# Designing a minibinder for a PadR regulator

How can one small protein cover a surface that is oily in some places and charged in others? This site on a bacterial PadR N-terminal domain-containing protein mixes leucines, isoleucines and aromatic rings with lysines, arginines and glutamate. The binder, a 65-residue chain with three helices, has to suit both kinds of chemistry.

Target sequence: MDKEIMKGSIDILLLSIVNTKDMYGYEMVKKLKHNSGELYNMGEGTLYPALKRLENKKWLESYWDNPEVGARRKYYRITDSGKKELARKLQEWKKISDLIKVCSEGIAWIKPLKPTLGKS

Starting binder: QDDSPDAFARRYNYDHEQFSEDSEDEYFDSMSEGELMGMFMDIYNLLDGMMDEIYKAVFGDDASQ

A model of the two together, with the target as the first chain:
Amino acid sequence: MDKEIMKGSIDILLLSIVNTKDMYGYEMVKKLKHNSGELYNMGEGTLYPALKRLENKKWLESYWDNPEVGARRKYYRITDSGKKELARKLQEWKKISDLIKVCSEGIAWIKPLKPTLGKS
Amino acid sequence: QDDSPDAFARRYNYDHEQFSEDSEDEYFDSMSEGELMGMFMDIYNLLDGMMDEIYKAVFGDDASQ
């Protein structure tokens, strides 16, 4: 598995969920777990470096929330350049998904794509 | 899974300084091919299930009706 393909898929995942609202890491992990039917728990070795990478590229930006009690929370917000990059990555992902779909009719290990809301 | 929000934030504040983009590459390099494929499939399935919502949010509402 190419590490850049893995990083690209993680980028799409994180940018997509932060695009819905500003989040800190706890919320991101919970959102991903919920959306996977409680099956996917993103590990710290994946989450923290990915957030650092996305902020370094300026696709996310961060700010601290300093509550009176408890640890400060670092919230991430998607930037305008992050939204443009998400759109670009989604177009590339669709090409990959379409190719996998075409190839998967002969390959049993690839799950069929789930129906979309518009397809039902 | 049920880490408290405060416990997670304390761990992040400590661990964030220890992680870099290089640590991500090292993390993936330490995984077997089967582990990497499994991780990718989990992410792929998750994105596939979210894709309609993502497209609506990014490109506008075109999928409903």

All structures and binding effects here are computed, and only experiments could confirm them. Each mutant carries substitutions in the binder and is compared with the parent sequence, the best design up to that point.

## The long third helix and helix 1

What happens with E33→R, L46→P, D48→H and V58→I? Binder E33 hydrogen-bonds to the target's M1 backbone, L46 lies against target L13, L32, N35 and S36, and V58 meets target L86, A87 and L90. Binder D48 has no steady partner.

Prediction: Binding is much weaker, and the mutant cannot be placed reliably. Proline is a likely culprit, since it disrupts helices, though the other substitutions may contribute.

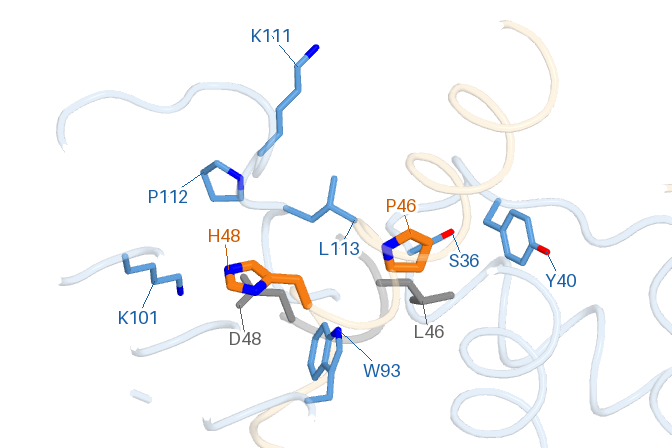
L46→P and D48→H near target S36, Y40 and W93, with old side chains gray, new ones orange and target residues blue. Each close-up shows one of several predicted models, with close polar atoms joined by dashes; the text goes by what most predictions agree on, which may be fewer bonds.

How do A9→F and N13→S affect helix 1? Binder A9 grazes target A71 to R73, while N13 touches target W64 and hydrogen-bonds to the R72 backbone.

Prediction: Binding is about the same. The new phenylalanine only brushes target R73 and the serine finds no partner. Contacts with target A71 and K74 also go, so the contacts alone do not explain the tie.

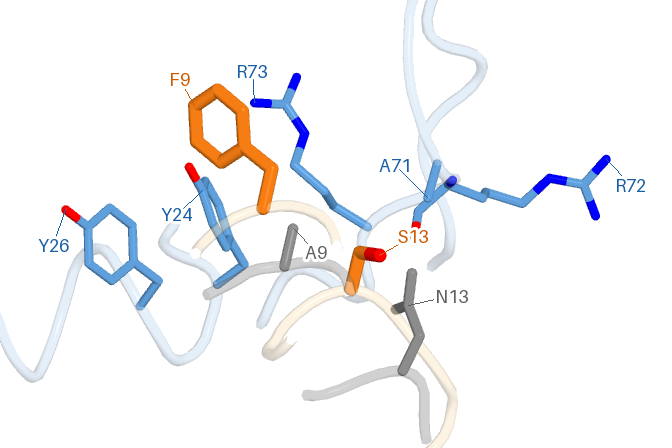
A9→F and N13→S near target A71, R72 and R73, with the old binder overlaid on the new pose.

What about E33→V, I43→M, L47→F and D52→L? Binder E33 bonds to target M1, I43 sits against target S9, I10 and L13, and L47 against target I12, L13 and W93. Binder D52 makes no lasting contact.

Prediction: Binding is far weaker, with no dependable model of the complex. Reshaping two closely packed side chains may spoil the fit, although this mutant, like the first, also loses binder E33.

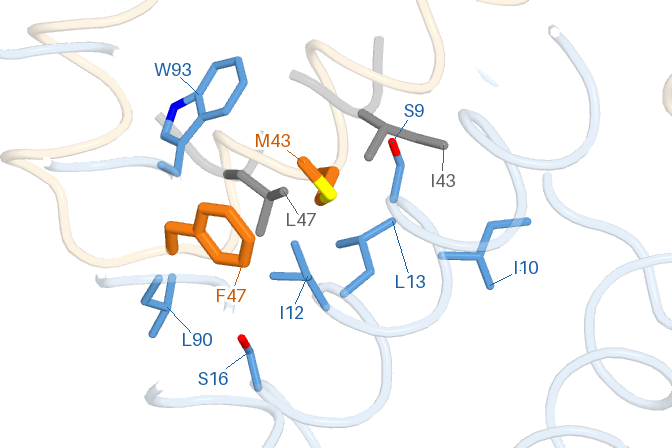
I43→M and L47→F among target I10, I12, L13 and W93.

## The connecting loop and helix 3

Do S20→E and A57→S make a difference? Binder S20 skims target P49 and K52, and A57 skims target N19.

Prediction: Binding is essentially unchanged. The serine gains a hydrogen bond to target N19, but the glutamate forms no salt bridge with K52. Such peripheral polar groups may be just as well satisfied by water.

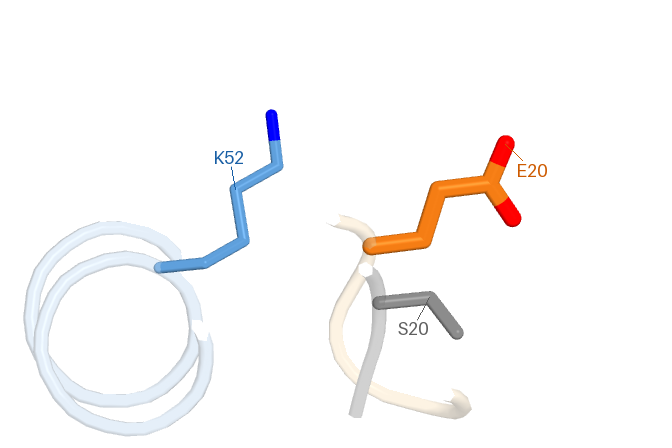
S20→E beside target K52.

What follows from L36→F and Y44→I? Binder L36 rests on target M1 and M6, and Y44 on target W93 and I100.

Prediction: Binding stays about level. The phenylalanine additionally reaches target K3, while the isoleucine keeps W93 but loses I100, and binder F40 leaves target M1. Gains and losses may cancel.

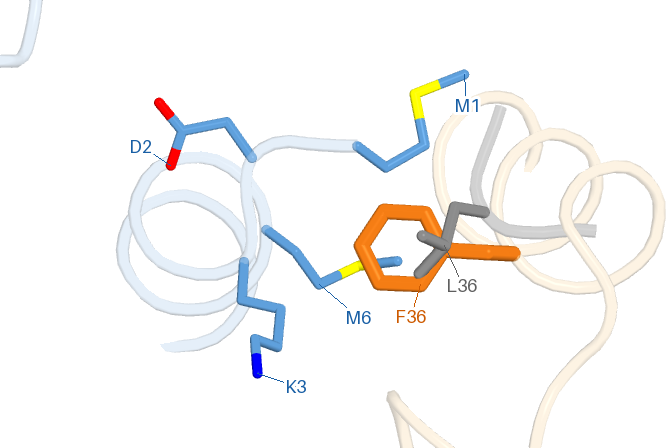
L36→F near target M1, K3 and M6.

How does the binder respond to P5→S and F19→W? Its P5 lies on target Y26, and its F19 on target Y48 and P49.

Prediction: There is no clear change in binding. Tryptophan extends to target E44 and G45, but serine gives up Y26, and helix 1 loses contacts with V29 and A71. The larger ring may merely offset those losses.

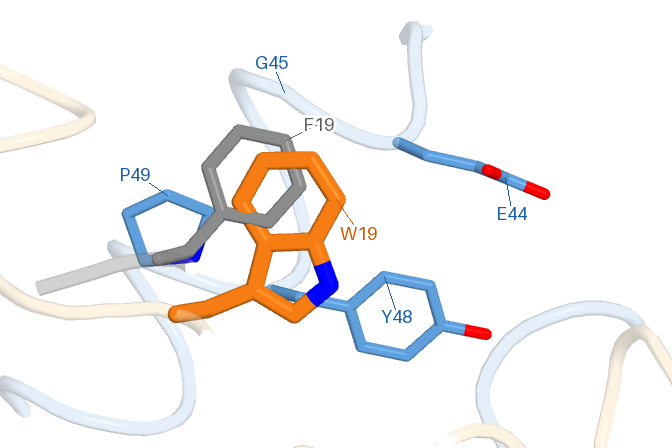
F19→W by target E44, G45, Y48 and P49.

What do Y14→Q, F19→Y, D48→E and Y55→W do together? Binder Y14 and D48 lack steady partners, F19 covers target Y48 and P49, and Y55 leans on target L90 and hydrogen-bonds to its backbone.

Prediction: Binding is stronger, and this mutant becomes the parent sequence. The longer glutamate hydrogen-bonds to target W93 and S97. Tryptophan loses the backbone bond but spans target L90 and K94. Binder Y19 keeps the old ring's partners, and Q14 has none. Extra reach from helix 3 plausibly helps, though no substitution is tested alone.

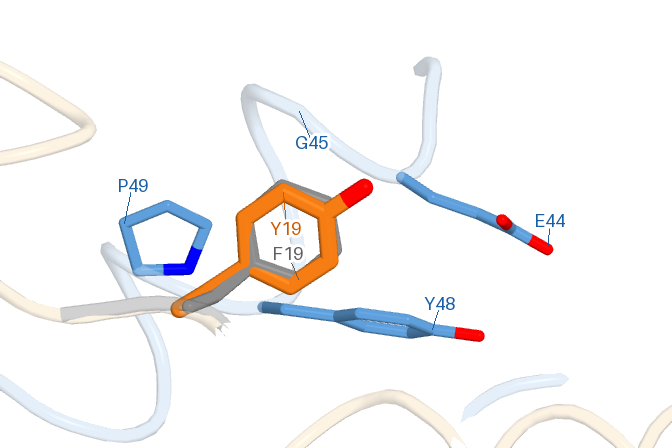
F19→Y with target Y48 and P49.

## Helix 2 and its neighbours

What is the effect of R10→A, D15→P, E21→L and E24→N? Binder R10 touches target A71, and D15 lies near the like-charged target E44. Binder E21 contacts target R53 and hydrogen-bonds to N56, while E24 forms a salt bridge with R53.

Prediction: Binding is weaker. The asparagine hydrogen-bonds to target G45, T46 and R53, leucine shifts to K52, alanine scarcely reaches A71, and proline removes the like-charge pairing. These new contacts probably cannot replace two acids beside a positive arginine.

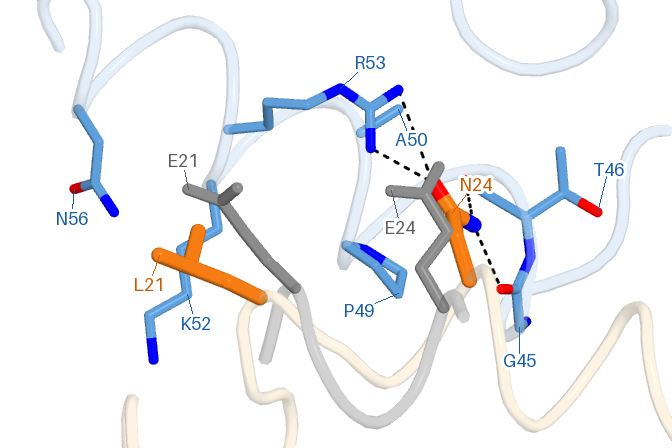
E24→N and E21→L around target G45, T46, K52, R53 and N56.

Where do Y27→F and L36→R lead? Binder Y27 only grazes target G45 and T46, while L36 lies against target M1 and M6.

Prediction: Binding is stronger, so both substitutions join the parent sequence. Arginine leaves target M6 but rests on M1 and hydrogen-bonds to its backbone, which may suit an exposed chain end. The phenylalanine remains marginal. Helix 1 also adjusts, with binder F8 gaining target E44 and Y48, and binder Y12 gaining target W64 while losing its bond to Y76, so the cause is uncertain.

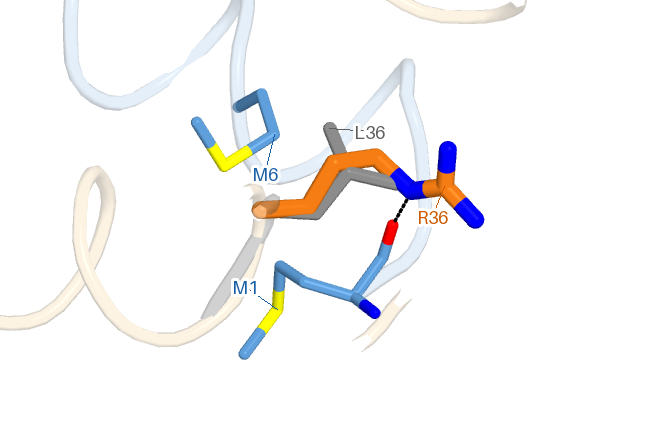
L36→R next to target M1 and M6.

## Helix 1, the loop and the face of helix 3

What if helix 1 takes F8→W and Y12→V? Binder F8 nestles among target G25, Y26, V29, E44 and Y48. Binder Y12 contacts target Y48, W64 and K74, hydrogen-bonding to the last.

Prediction: The mutant binds more weakly. Tryptophan keeps most of its predecessor's partners and hydrogen-bonds to target Y48, whereas valine retains only Y48. Valine seems too short to span this patch.

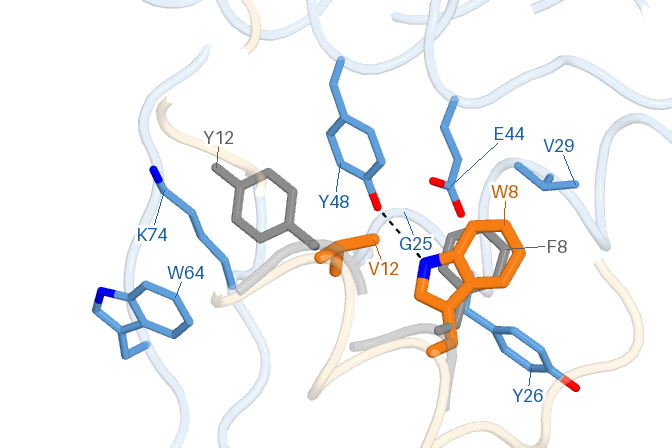
F8→W and Y12→V amid target Y26, V29, Y48, W64 and K74.

How does N13→K fare with Y44→F? Binder N13 hydrogen-bonds to the target's R72 backbone, and Y44 lies on target W93, S97 and I100.

Prediction: Binding weakens. Phenylalanine keeps the tyrosine's partners, but lysine finds none, and binder D6 loses target G70 and A71. Since serine was tolerated at position 13 earlier, lysine's length or charge near target R72 may matter more than the missing bond.

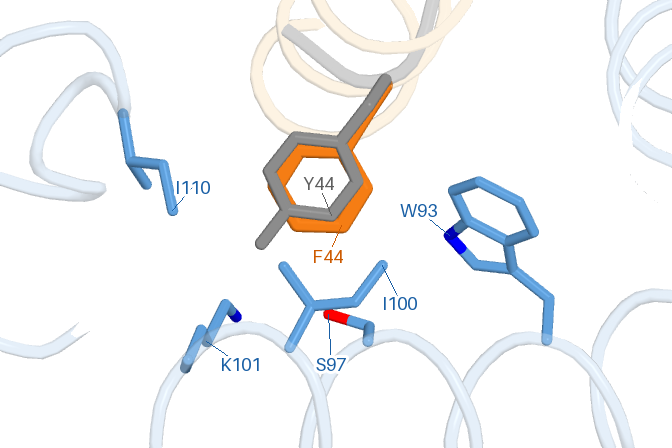
Y44→F against target W93, S97 and I100.

What comes of E35→Q, R36→K, M41→F and F59→L? Binder E35 and M41 have no steady contacts, R36 holds target M1, and F59 covers target A87, L90 and Q91.

Prediction: Weaker binding results. Lysine preserves the hold on target M1, glutamine stays free, and the new phenylalanine just brushes target W109. Leucine loses the old ring's contacts, and binder W55 and V58 lose some too, suggesting a loosened end of helix 3.

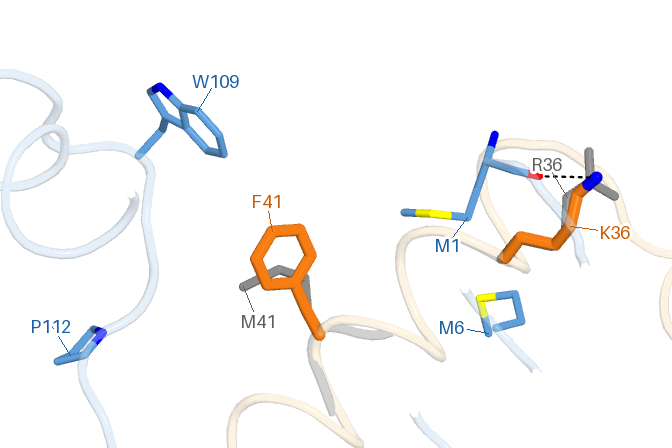
R36→K and M41→F with target M1, M6 and W109.

And Y12→V combined with Y44→F? Binder Y12 bridges target Y48, W64 and K74, while Y44 meets target W93, S97 and I100.

Prediction: Binding is weaker. Position 44 again keeps its partners, while valine reaches only target Y48 and binder F8 loses target V29 and E44. Binder H16 picks up target K74, apparently without making up for the missing ring.

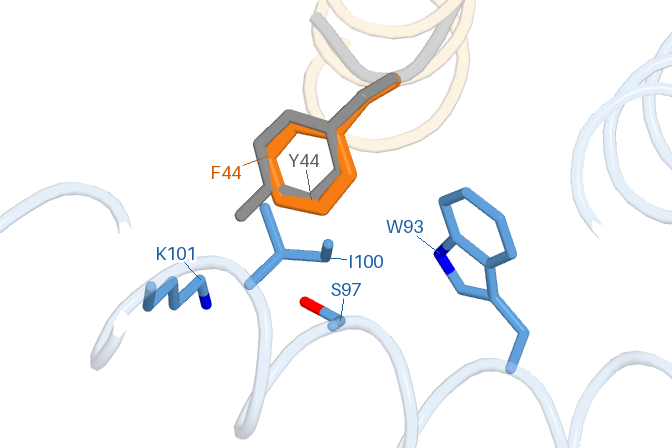
Y44→F near target W93, S97, I100 and K101.

What do Y12→R, N13→D, F27→L and R36→M bring? Binder Y12 contacts target Y48, W64 and K74, N13 and R36 bond to the backbones of target R72 and M1 respectively, and F27 grazes target T46.

Prediction: This mutant binds more weakly. Arginine hardly touches target R72, aspartate has no partner, and leucine stays peripheral. Methionine lies on target M1, K3 and M6 without a hydrogen bond. The loss at position 12 suggests that length cannot replace a ring, though any of these substitutions may contribute.

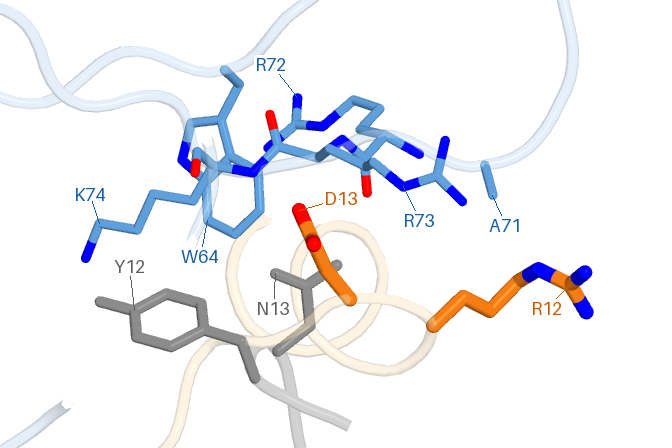
Y12→R and N13→D near target W64, R72 and K74, with the old binder overlaid on the new pose.

How does Y12→V behave alongside H16→P? Binder Y12 spans target Y48, W64 and K74, and H16, in the loop, has no regular partner.

Prediction: Binding comes out weaker. Proline makes no steady contact, and binder D6 trades its bond to target A71 for a salt bridge with R73. Valine again loses target W64 and K74, the likeliest cause.

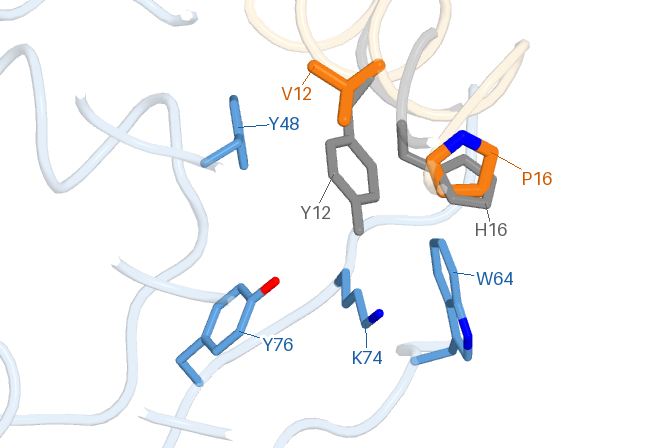
Y12→V and H16→P by target Y48, W64, K74 and Y76.

What happens with N13→K and M51→K? Binder N13 bonds to the target's R72 backbone, and M51 rests on target L90.

Prediction: Binding is weaker. Lysine 13 has no steady partner, and lysine 51 abandons target L90 and sits near the positive K101. Lost nonpolar contact and charge repulsion probably both count.

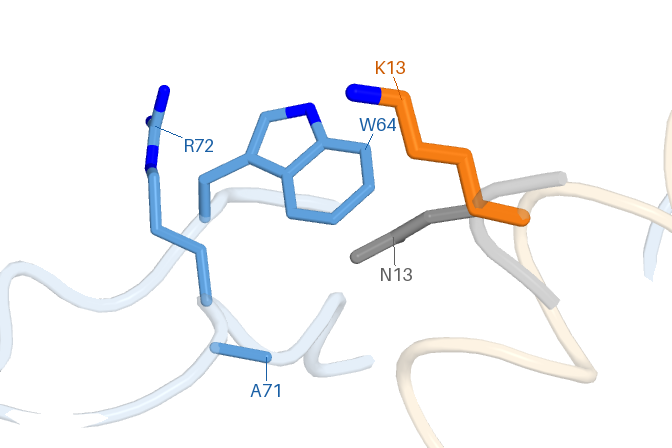
N13→K near target W64, A71 and R72.

What does pairing H16→P with Y44→F do? Binder H16 has no steady contact, and Y44 lies against target W93, S97 and I100.

Prediction: Binding is stronger, and the parent sequence takes both substitutions. Proline remains unpartnered and phenylalanine touches target W93 and S97, so new contacts do not explain the gain. Proline may stiffen the loop. Each substitution appeared with Y12→V in a mutant predicted to bind more weakly, which further implicates the valine.

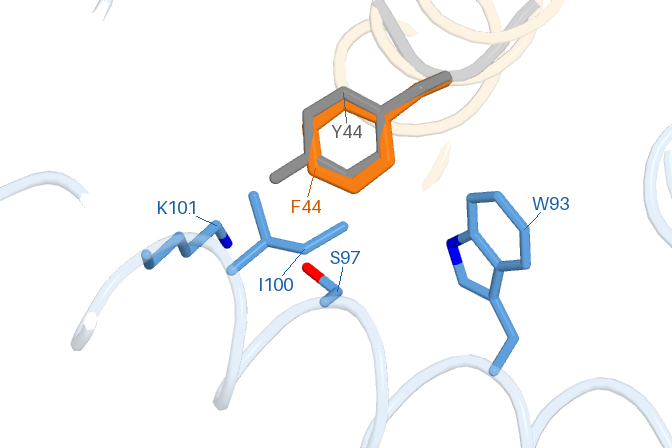
Y44→F beside target W93, S97, I100 and K101.

## The whole interface

The best design carries Y14→Q, H16→P, F19→Y, Y27→F, L36→R, Y44→F, D48→E and Y55→W. Its predicted binding is much stronger than that of the starting binder, and its interface is modelled with confidence.

Final binder: QDDSPDAFARRYNQDPEQYSEDSEDEFFDSMSEGERMGMFMDIFNLLEGMMDEIWKAVFGDDASQ

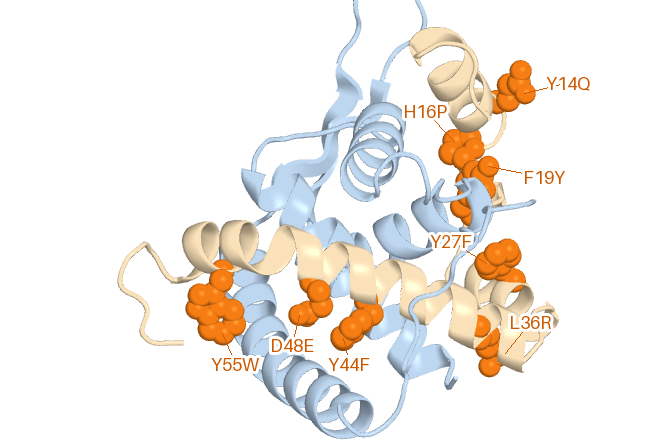
The final complex, with the target pale blue, the binder pale orange and side chains that differ from the start as orange spheres.

## What does this target want from a binder?

The predictions favor an unbroken third helix with a nonpolar face. Binder F40, I43, L46 and L47 cover the target's stretch from I5 to L13, F44 meets target W93, and M51, I54, W55, V58 and F59 surround target L90. At the other end of the binder, they favor aromatic rings at positions 8, 12 and 19 around target Y48, especially Y12, which also reaches target W64 and K74.

Polar side chains do best in these models where they meet a matching partner: acidic E21 and E24 by target R53, E48 by target W93, S97 and K101, and E33 and R36 at the M1 backbone. Position 13 appears to suit a small, neutral residue.

The predictions argue against proline within helix 3, valine or arginine at binder position 12, lysine at 13 or 51, shrinking F59, and reshaping I43 and L47 together. Because every mutant combines substitutions, these preferences remain inferences.